# Shaping a minibinder for a PBP family phospholipid-binding protein

The binder covers a surface built largely from loops, where aromatic and other nonpolar side chains lie among a few charged ones. This surface belongs to the target, a phospholipid-binding protein of the PBP family from Coriobacteriia.

Target sequence, possibly one domain of the protein: MDIQMQLEDGYLSERYAKRSDVMDREGWACRRSFPFAVTGIPEGTRALGILYMDWDSIPVCGFPWIHWCAVATPAHADFDGTWEAPDDLSRGCAARIEQGYNSACKSEPEIGVGYVGPCPPDADHGYTLTIFALDEDPQLGEPFWASELVDLAREHALEEVSLTMMASC

Starting binder, 65 residues with three helices: NIMKEIQAIFEAKVAELEAARENGAELDFEELKVVGKSIIREELGTDDPVVVEAAFRQLMSMTYN

Predicted structure:
């Protein structure tokens, strides 16, 4: 299984990050999620778990930051080896995605579900996208906690892949 | 709550300072610390560096990640 997306020398486009268009932001937070594709999805996959995290936030605030967690289900019986997240999936009216709490959920509930783009304050940070190929649809509901997805993936992930992208300070 | 109020004041002040800069220059992290800690001292009514540092870390957890 592989993640395919456009990066600029390993960097996420500012369109989805700190210096995004004001129309795509709620205050400091970009709400426009980046497009990507997942290929080589194993047979028997019923759902894709999506987790997007900043581990480089630990020196800033004391803990890693959850920027996005979601579960996608196929339009038909299965994924047929491939799934695509379109541009701005997180704000879209997608029928087959359920989204969880991000790390803003306690301080800013209005942006606390779905995608919040990278906004590193001290240095460039690496942001890691992890995809879980799950052998069942977890039906966690919306919103769910990232810990519920990770706990489920421990028993139900057929395969897991990660891609780290850089975002500018 | 008081940290939510501090966050709102901080974001408004950063936007004001950045708007006053030529070419849209952003505050760097040392400048963000100075601004954030100044607001924290005033709003919490304390100069205790341990309290101010802890409140600044909490402020950063609520914004800019």

All structures here are computed, and each effect on binding is a model's judgment of the interface, not a measurement. Each step changes the best design so far, initially the starting binder.

## Step 1: A25E+N65L

Binder Ala25 has no steady target contact, while the terminal Asn65 rests against target Trp65 and hydrogen-bonds through its backbone to target Cys119 and Tyr127. What do glutamate at 25 and leucine at 65 do?

Predicted binding is improved, and both changes are carried forward. Leu65 keeps those contacts and adds target Ser57, Val60 and Cys61. Binder Glu25 makes no steady contact, so a better nonpolar fit at the terminus is the likely reason, though it is not tested alone.

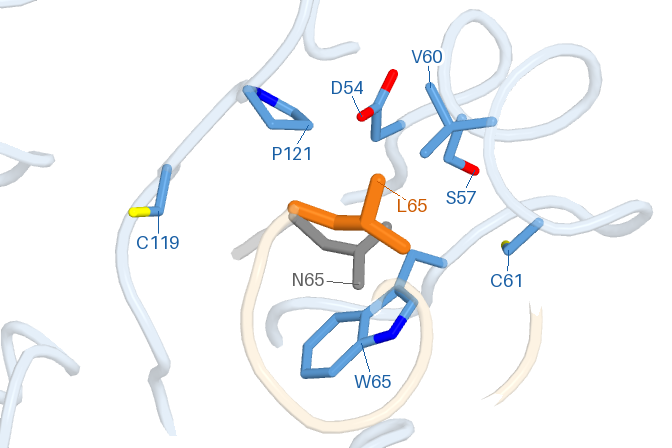
N65L, with the old side chain gray, the new one orange, and target residues including Ser57, Val60, Cys61 and Trp65 blue. Here and below, any dashes link polar atoms that lie close in one sampled model; the description keeps to bonds found in a majority of the models.

## Step 2: S61G+M62Q+T63I+L65H

Binder Ser61 touches target Cys61, Phe63 and Trp65, Met62 meets target Ser107, and Thr63 meets target Trp28. Binder Leu65 occupies the patch around target Val60 and Trp65. How does replacing all four fare?

Predicted binding is greatly reduced, and the model cannot place the binder reliably. Polar histidine may suit leucine's patch poorly, but any of the changes could contribute.

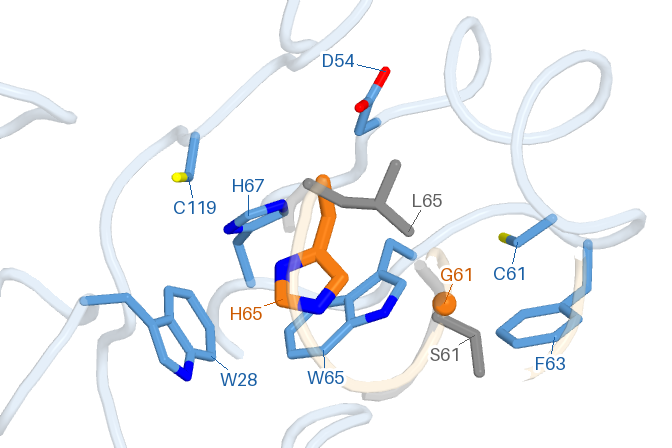
L65H and S61G beside target Cys61, Phe63, Trp65 and His67.

## Step 3: E26S+L32A+L65Y

Binder Glu26 forms a salt bridge with target Arg19, Leu32 grazes target Pro121, and Leu65 lies against target Val60 and Trp65. What if the first two shrink and the last becomes tyrosine?

This variant is predicted to bind far worse, with no dependable bound structure. Serine cannot form the salt bridge, and tyrosine may be too bulky for the terminal site.

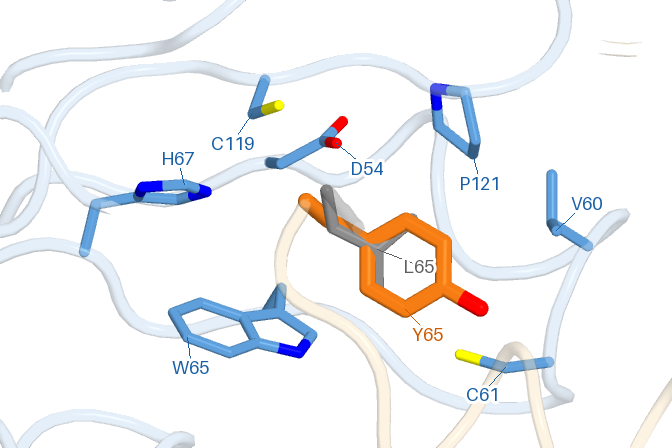
L65Y among target Val60, Cys61, Trp65 and His67.

## Step 4: E26K+F29Y+M62N

Binder Glu26 pairs with target Arg19, Phe29 lies on target Pro121 and Asp122, and Met62 touches target Ser107. What follows from lysine, tyrosine and asparagine in their places?

The combination is predicted to diminish binding sharply, leaving the binder's position uncertain. Lysine could repel target Arg19, although its effect cannot be separated from the others.

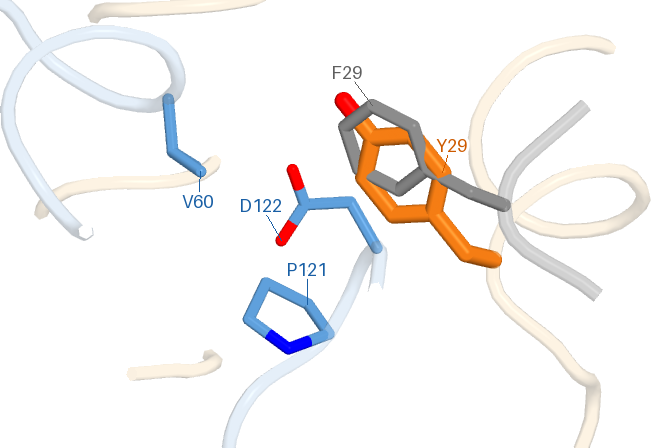
F29Y near target Val60, Pro121 and Asp122.

## Step 5: E11Q+E26R+Y64W+L65G

Binder Glu11 and Tyr64 both touch target Trp28, and Tyr64 also reaches target Pro121. What happens when they change along with Glu26, the partner of target Arg19, and Leu65, which sits against target Trp65?

By the model, the variant is much less likely to bind, and no clear arrangement emerges. Plausibly, arginine brings like charges together while glycine gives up leucine's side-chain packing.

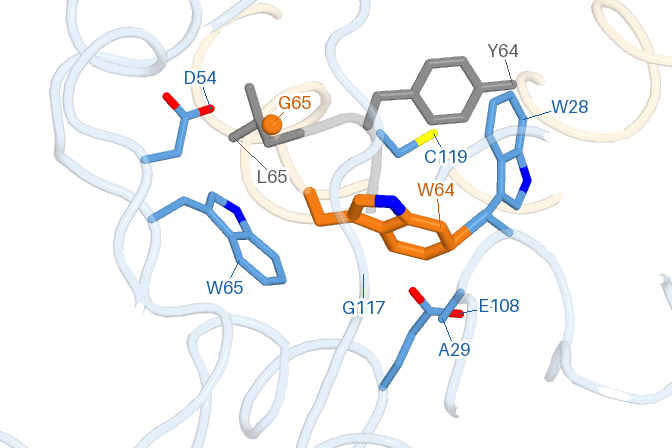
L65G and Y64W with target Trp28, Trp65, Glu108 and Cys119.

## Step 6: E26F+M62Y+Y64F+L65R

Binder Glu26, Met62, Tyr64 and Leu65 have contacts that include target Arg19, Ser107, Trp28 and Val60, respectively. How do aromatic replacements at the first three and arginine at the last perform?

Together they are predicted to be very harmful. The modelled complex is too uncertain to explain why, but losing the salt bridge and putting a charge on a largely nonpolar patch are reasonable suspects.

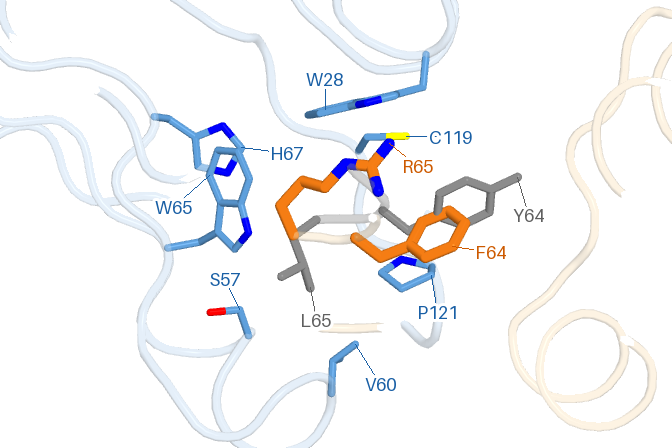
L65R and Y64F with target Trp28, Val60, Trp65 and Pro121.

## Step 7: E26L+Y64W+L65Y

Leucine replaces binder Glu26, which pairs with target Arg19. Larger side chains replace binder Tyr64, on target Trp28 and Pro121, and binder Leu65, on target Val60 and Trp65. What is the effect?

Predicted binding is again greatly reduced, with no trustworthy placement. The charge pair cannot survive, and the enlarged tail may not fit.

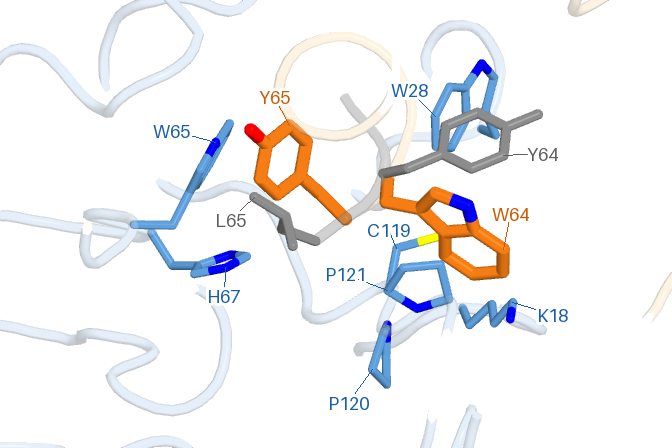
L65Y and Y64W, with the variant laid onto the earlier design's pose, near target Trp28, Trp65 and Pro121.

## Step 8: E26I+F29L+L65G

Binder Glu26 meets target Arg19, Phe29 covers target Pro121 and Asp122, and Leu65 nestles by target Trp65. How does the interface respond to isoleucine, leucine and glycine there?

The design is predicted to bind much worse, and the model settles on no convincing complex. Removing a charge, a ring and the terminal side chain probably weakens several separate contacts at once.

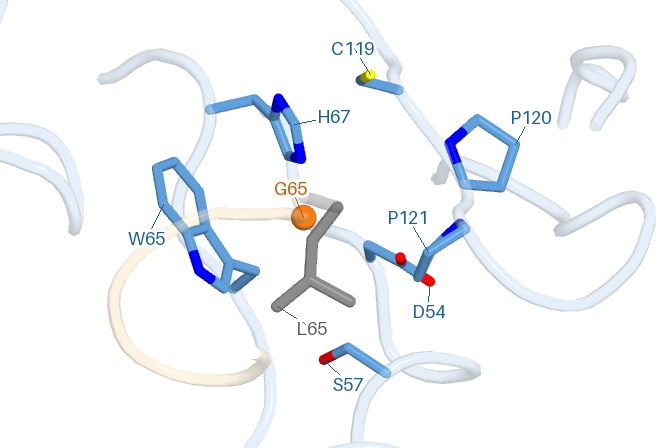
L65G beside target Ser57, Trp65, Cys119 and Pro121.

## Step 9: E11Q+D28S+T63M

The best design so far still comes from step 1. Its Glu11 hydrogen-bonds to target Trp28, its Thr63 leans on the same residue, and its Asp28 has no steady contact. What do glutamine at 11, serine at 28 and methionine at 63 bring?

They are predicted to boost binding, and all are kept. Binder Met63 lies against target Trp28, while Gln11 only brushes target Trp28 and Glu108. Binder Phe29 gains target Val60, and contact with target Pro121 passes from binder Tyr64 to Leu65. Binder Lys4 loses a hydrogen bond to the backbone of target Ser107.

Flexible, nonpolar methionine may suit the tryptophan ring, and neutral glutamine may ease repulsion from target Glu108. Neither is tested alone.

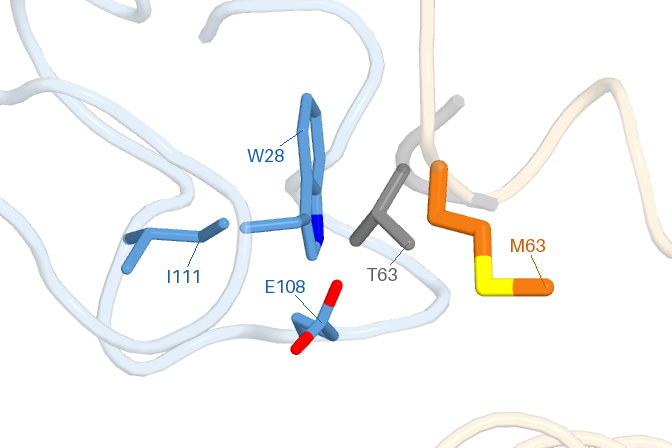
T63M with target Trp28, Glu108 and Ile111.

## Step 10: A15E+E22P+F29Y+S61G

Binder Ala15 and Glu22 have no steady contacts, and Phe29 touches target Val60, Pro121 and Asp122. Binder Ser61 touches target Cys61 and hydrogen-bonds through its backbone to target Trp65. Where does changing these four lead?

The set is predicted to be helpful and gives the new best design so far. Binder Tyr29 retains target Pro121 and Asp122, Gly61 keeps only the backbone bond, and Glu15 and Pro22 make no steady contact. These contacts do not explain the gain. F29Y and S61G both appeared in rejected variants, so a poor combination need not condemn each member.

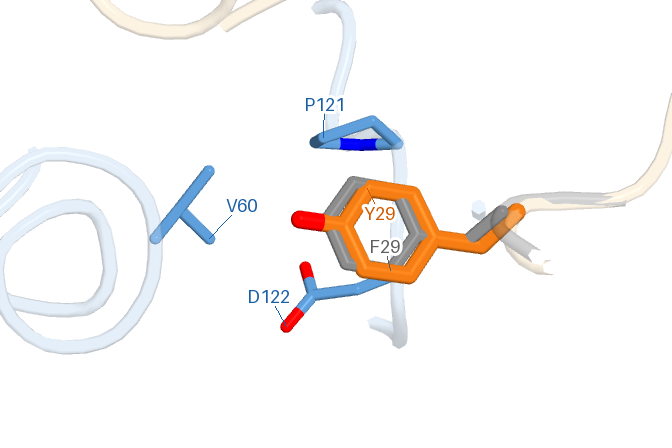
F29Y alongside target Val60, Pro121 and Asp122.

## Step 11: L32K+M63L+Y64R+L65A

Binder Leu32 skims target Pro121, Met63 and Tyr64 rest on target Trp28, and Leu65 spans target Ser57, Val60, Trp65 and Pro121. What comes of lysine, leucine, arginine and alanine, in that order?

Predicted binding is reduced by a wide margin. Binder Ala65 holds on to only target Trp65 and Tyr127. Binder Arg64 still meets target Trp28, but Leu63 hardly reaches it, and Lys32 sits near target Lys18. Thinner packing and charge repulsion probably both contribute.

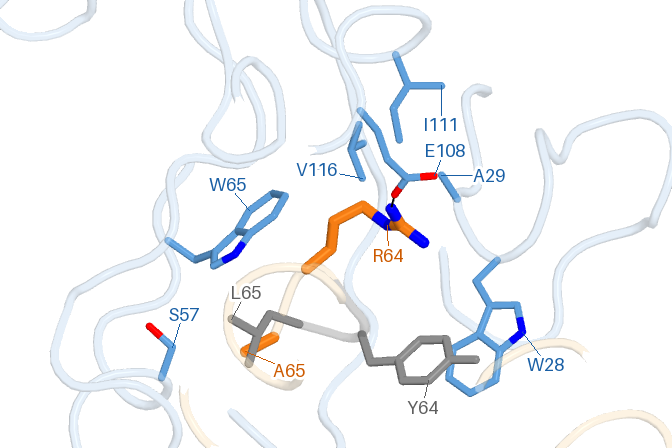
L65A and Y64R with target Trp28, Ser57, Trp65 and Glu108.

## Step 12: Q7Y+G61R+M63F

Binder Gln7 hydrogen-bonds to target Glu108, the Gly61 backbone bonds to target Trp65, and Met63 touches target Trp28. Do larger side chains help or hurt?

The model finds this variant far less likely to bind. Yet those contacts persist, binder Tyr7 adds a hydrogen bond to target Trp28, and Arg61 reaches target Cys61 and Phe63. Elsewhere, binder Met60 loses target Pro121 as Tyr64 gains it. The contacts offer no clear explanation, and added contact alone is a poor guide.

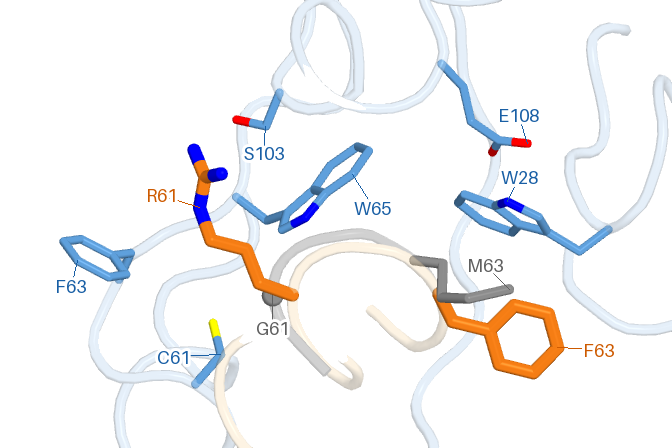
G61R and M63F near target Trp28, Cys61, Phe63 and Trp65.

## Step 13: E5R+Q7K+E26D+V34E

Binder Glu5 and Val34 lack steady contacts, Gln7 hydrogen-bonds to target Glu108, and Glu26 pairs with target Arg19. What results from arginine at 5, lysine at 7, aspartate at 26 and glutamate at 34?

The design is predicted to bind better, and all four changes stay. Binder Lys7 forms a salt bridge with target Glu108, and Asp26 preserves the one with target Arg19. Binder Gln11, Val14 and Glu15 now engage target Trp28, while Met62 loses its backbone bond to target Ser107. The added charge pair and closer seating of the first helix may explain the gain, though no change is isolated.

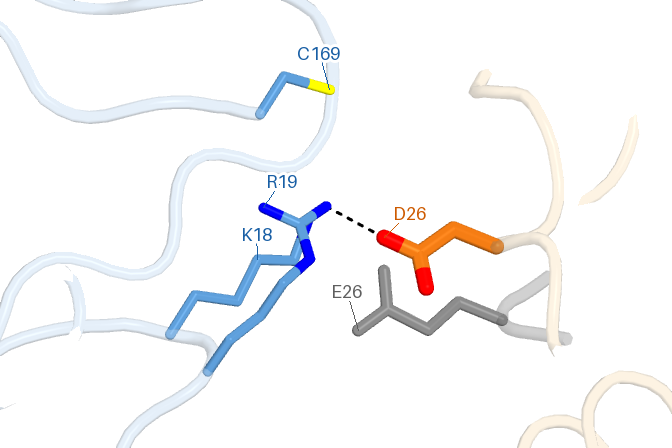
E26D with target Lys18, Arg19 and Cys169.

## Step 14: M62R+Y64H

Binder Met62 touches target Ser107. Binder Tyr64 now lies among target Trp28, Ala29, Trp65, Ala104, Glu108, Ile111 and Val116, hydrogen-bonding to target Glu108 and the backbone of Cys119. How do arginine and histidine compare?

The pair is predicted to be strongly harmful. Binder Arg62 still touches target Ser107, although Lys4 no longer does. Binder His64 keeps the bond to target Glu108 but loses target Trp28, Ala104 and Cys119. Its smaller, more polar ring probably fills the site less well, though the arginine may share the blame.

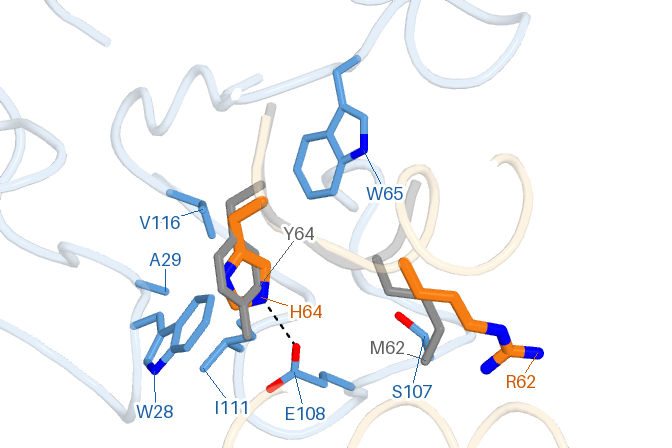
Y64H and M62R among target Trp28, Trp65, Ser107, Glu108 and Ile111.

## Step 15: Q11E+E15D+R57Y+L65Q

Binder Gln11 and Glu15 contact target Trp28, Arg57 lightly touches target Val60 and Cys61, and Leu65 covers the patch around those two. What does this set of replacements do?

Predicted binding is reduced, though less severely than in step 14. Binder Glu11 sits near the like charge of target Glu108, Asp15 and Val14 lose target Trp28, and Tyr57 stays marginal. Binder Gln65 keeps target Ser57, Val60 and Trp65 but loses Cys61 and Pro121. Repulsion and looser packing are the likely costs.

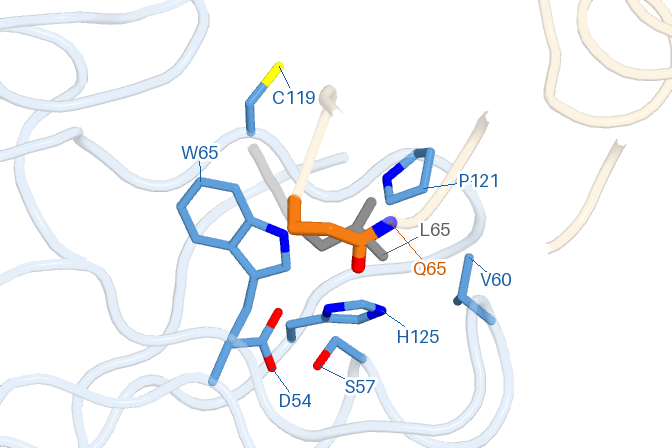
L65Q beside target Ser57, Val60, Trp65 and Cys119.

## Step 16: K4R+Y29R+M62I+L65G

Binder Lys4 and Met62 touch target Ser107, Tyr29 lies on target Pro121 and Asp122, and Leu65 sits against target Val60 and Trp65. What happens with arginines at 4 and 29, isoleucine at 62 and glycine at 65?

These changes are predicted to diminish binding greatly, and the binder's location becomes unclear. As in the other variants ending in glycine, lost leucine packing is a plausible contributor.

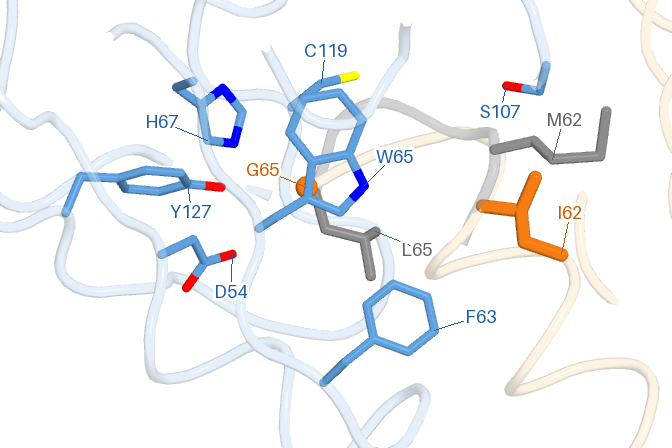
L65G and M62I with target Trp65, Ser107, Cys119 and Tyr127.

## Step 17: K4M+K7R+Y29M+Y64R

Binder Lys4 meets target Ser107, Lys7 pairs with target Glu108, and Tyr29 covers target Pro121 and Asp122. Binder Tyr64 fills the site bordered by target Trp28, Trp65 and Ile111. How do methionines at 4 and 29 and arginines at 7 and 64 fare?

The variant is predicted to bind far worse. Binder Met4, Arg7 and Met29 preserve their predecessors' contacts, but Arg64 retains only target Trp28. That points to the missing tyrosine, without isolating it.

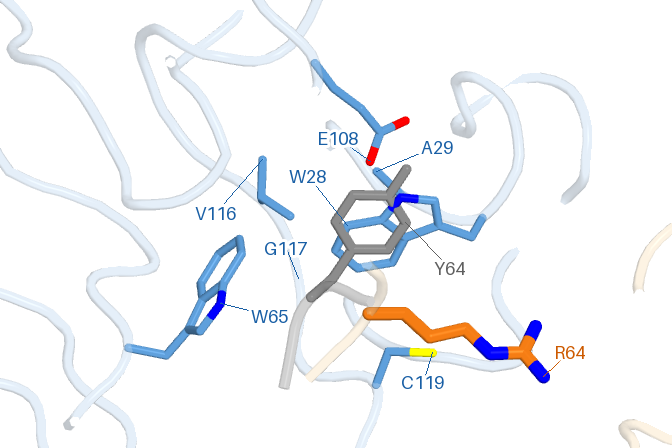
Y64R near target Trp28, Ala29, Trp65, Glu108 and Val116.

## What this target wants from a binder

The best design overall comes from step 13 and is predicted to bind far better than the start. It carries E5R+Q7K+E11Q+A15E+E22P+A25E+E26D+D28S+F29Y+V34E+S61G+T63M+N65L.

Final sequence: NIMKRIKAIFQAKVEELEAARPNGEDLSYEELKEVGKSIIREELGTDDPVVVEAAFRQLMGMMYL

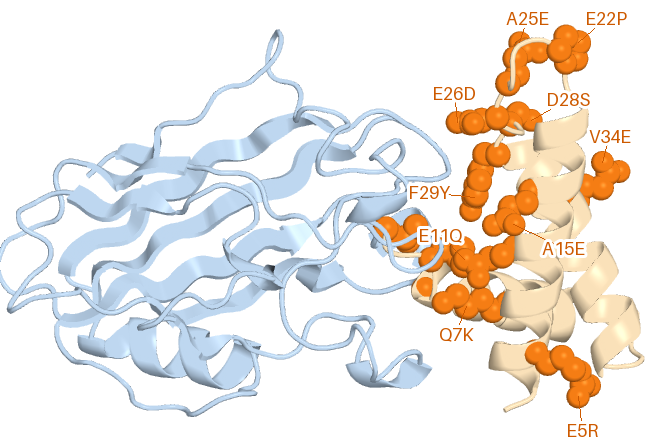
The whole final complex, with the target pale blue, the binder pale orange, and side chains that differ from the start as orange spheres.

The predictions favor an interface anchored by the binder's tail. Tyrosine at 64 offers a ring for the site between target Trp28, Trp65 and Ile111, plus a hydrogen bond to target Glu108. Leucine at 65 offers a medium-sized nonpolar side chain for target Val60, Cys61, Trp65 and Pro121. The backbone of these two residues bonds to target Cys119, His67 and Tyr127.

Around that anchor, the favored design surrounds target Trp28 with binder Phe10, Gln11, Val14, Glu15 and Met63, and sets binder Met60 and Met62 against target Val60 and Ser107. The predictions also favor a positive residue at binder position 7 for target Glu108, an acid at 26 for target Arg19, an aromatic ring at 29 for target Pro121, and a small residue at 61.

They disfavor combinations that replace binder Met62, Tyr64 or Leu65, remove the acid at 26, or bring like charges near target Glu108 or Lys18. Because every step combines changes, these preferences for individual positions remain inferences.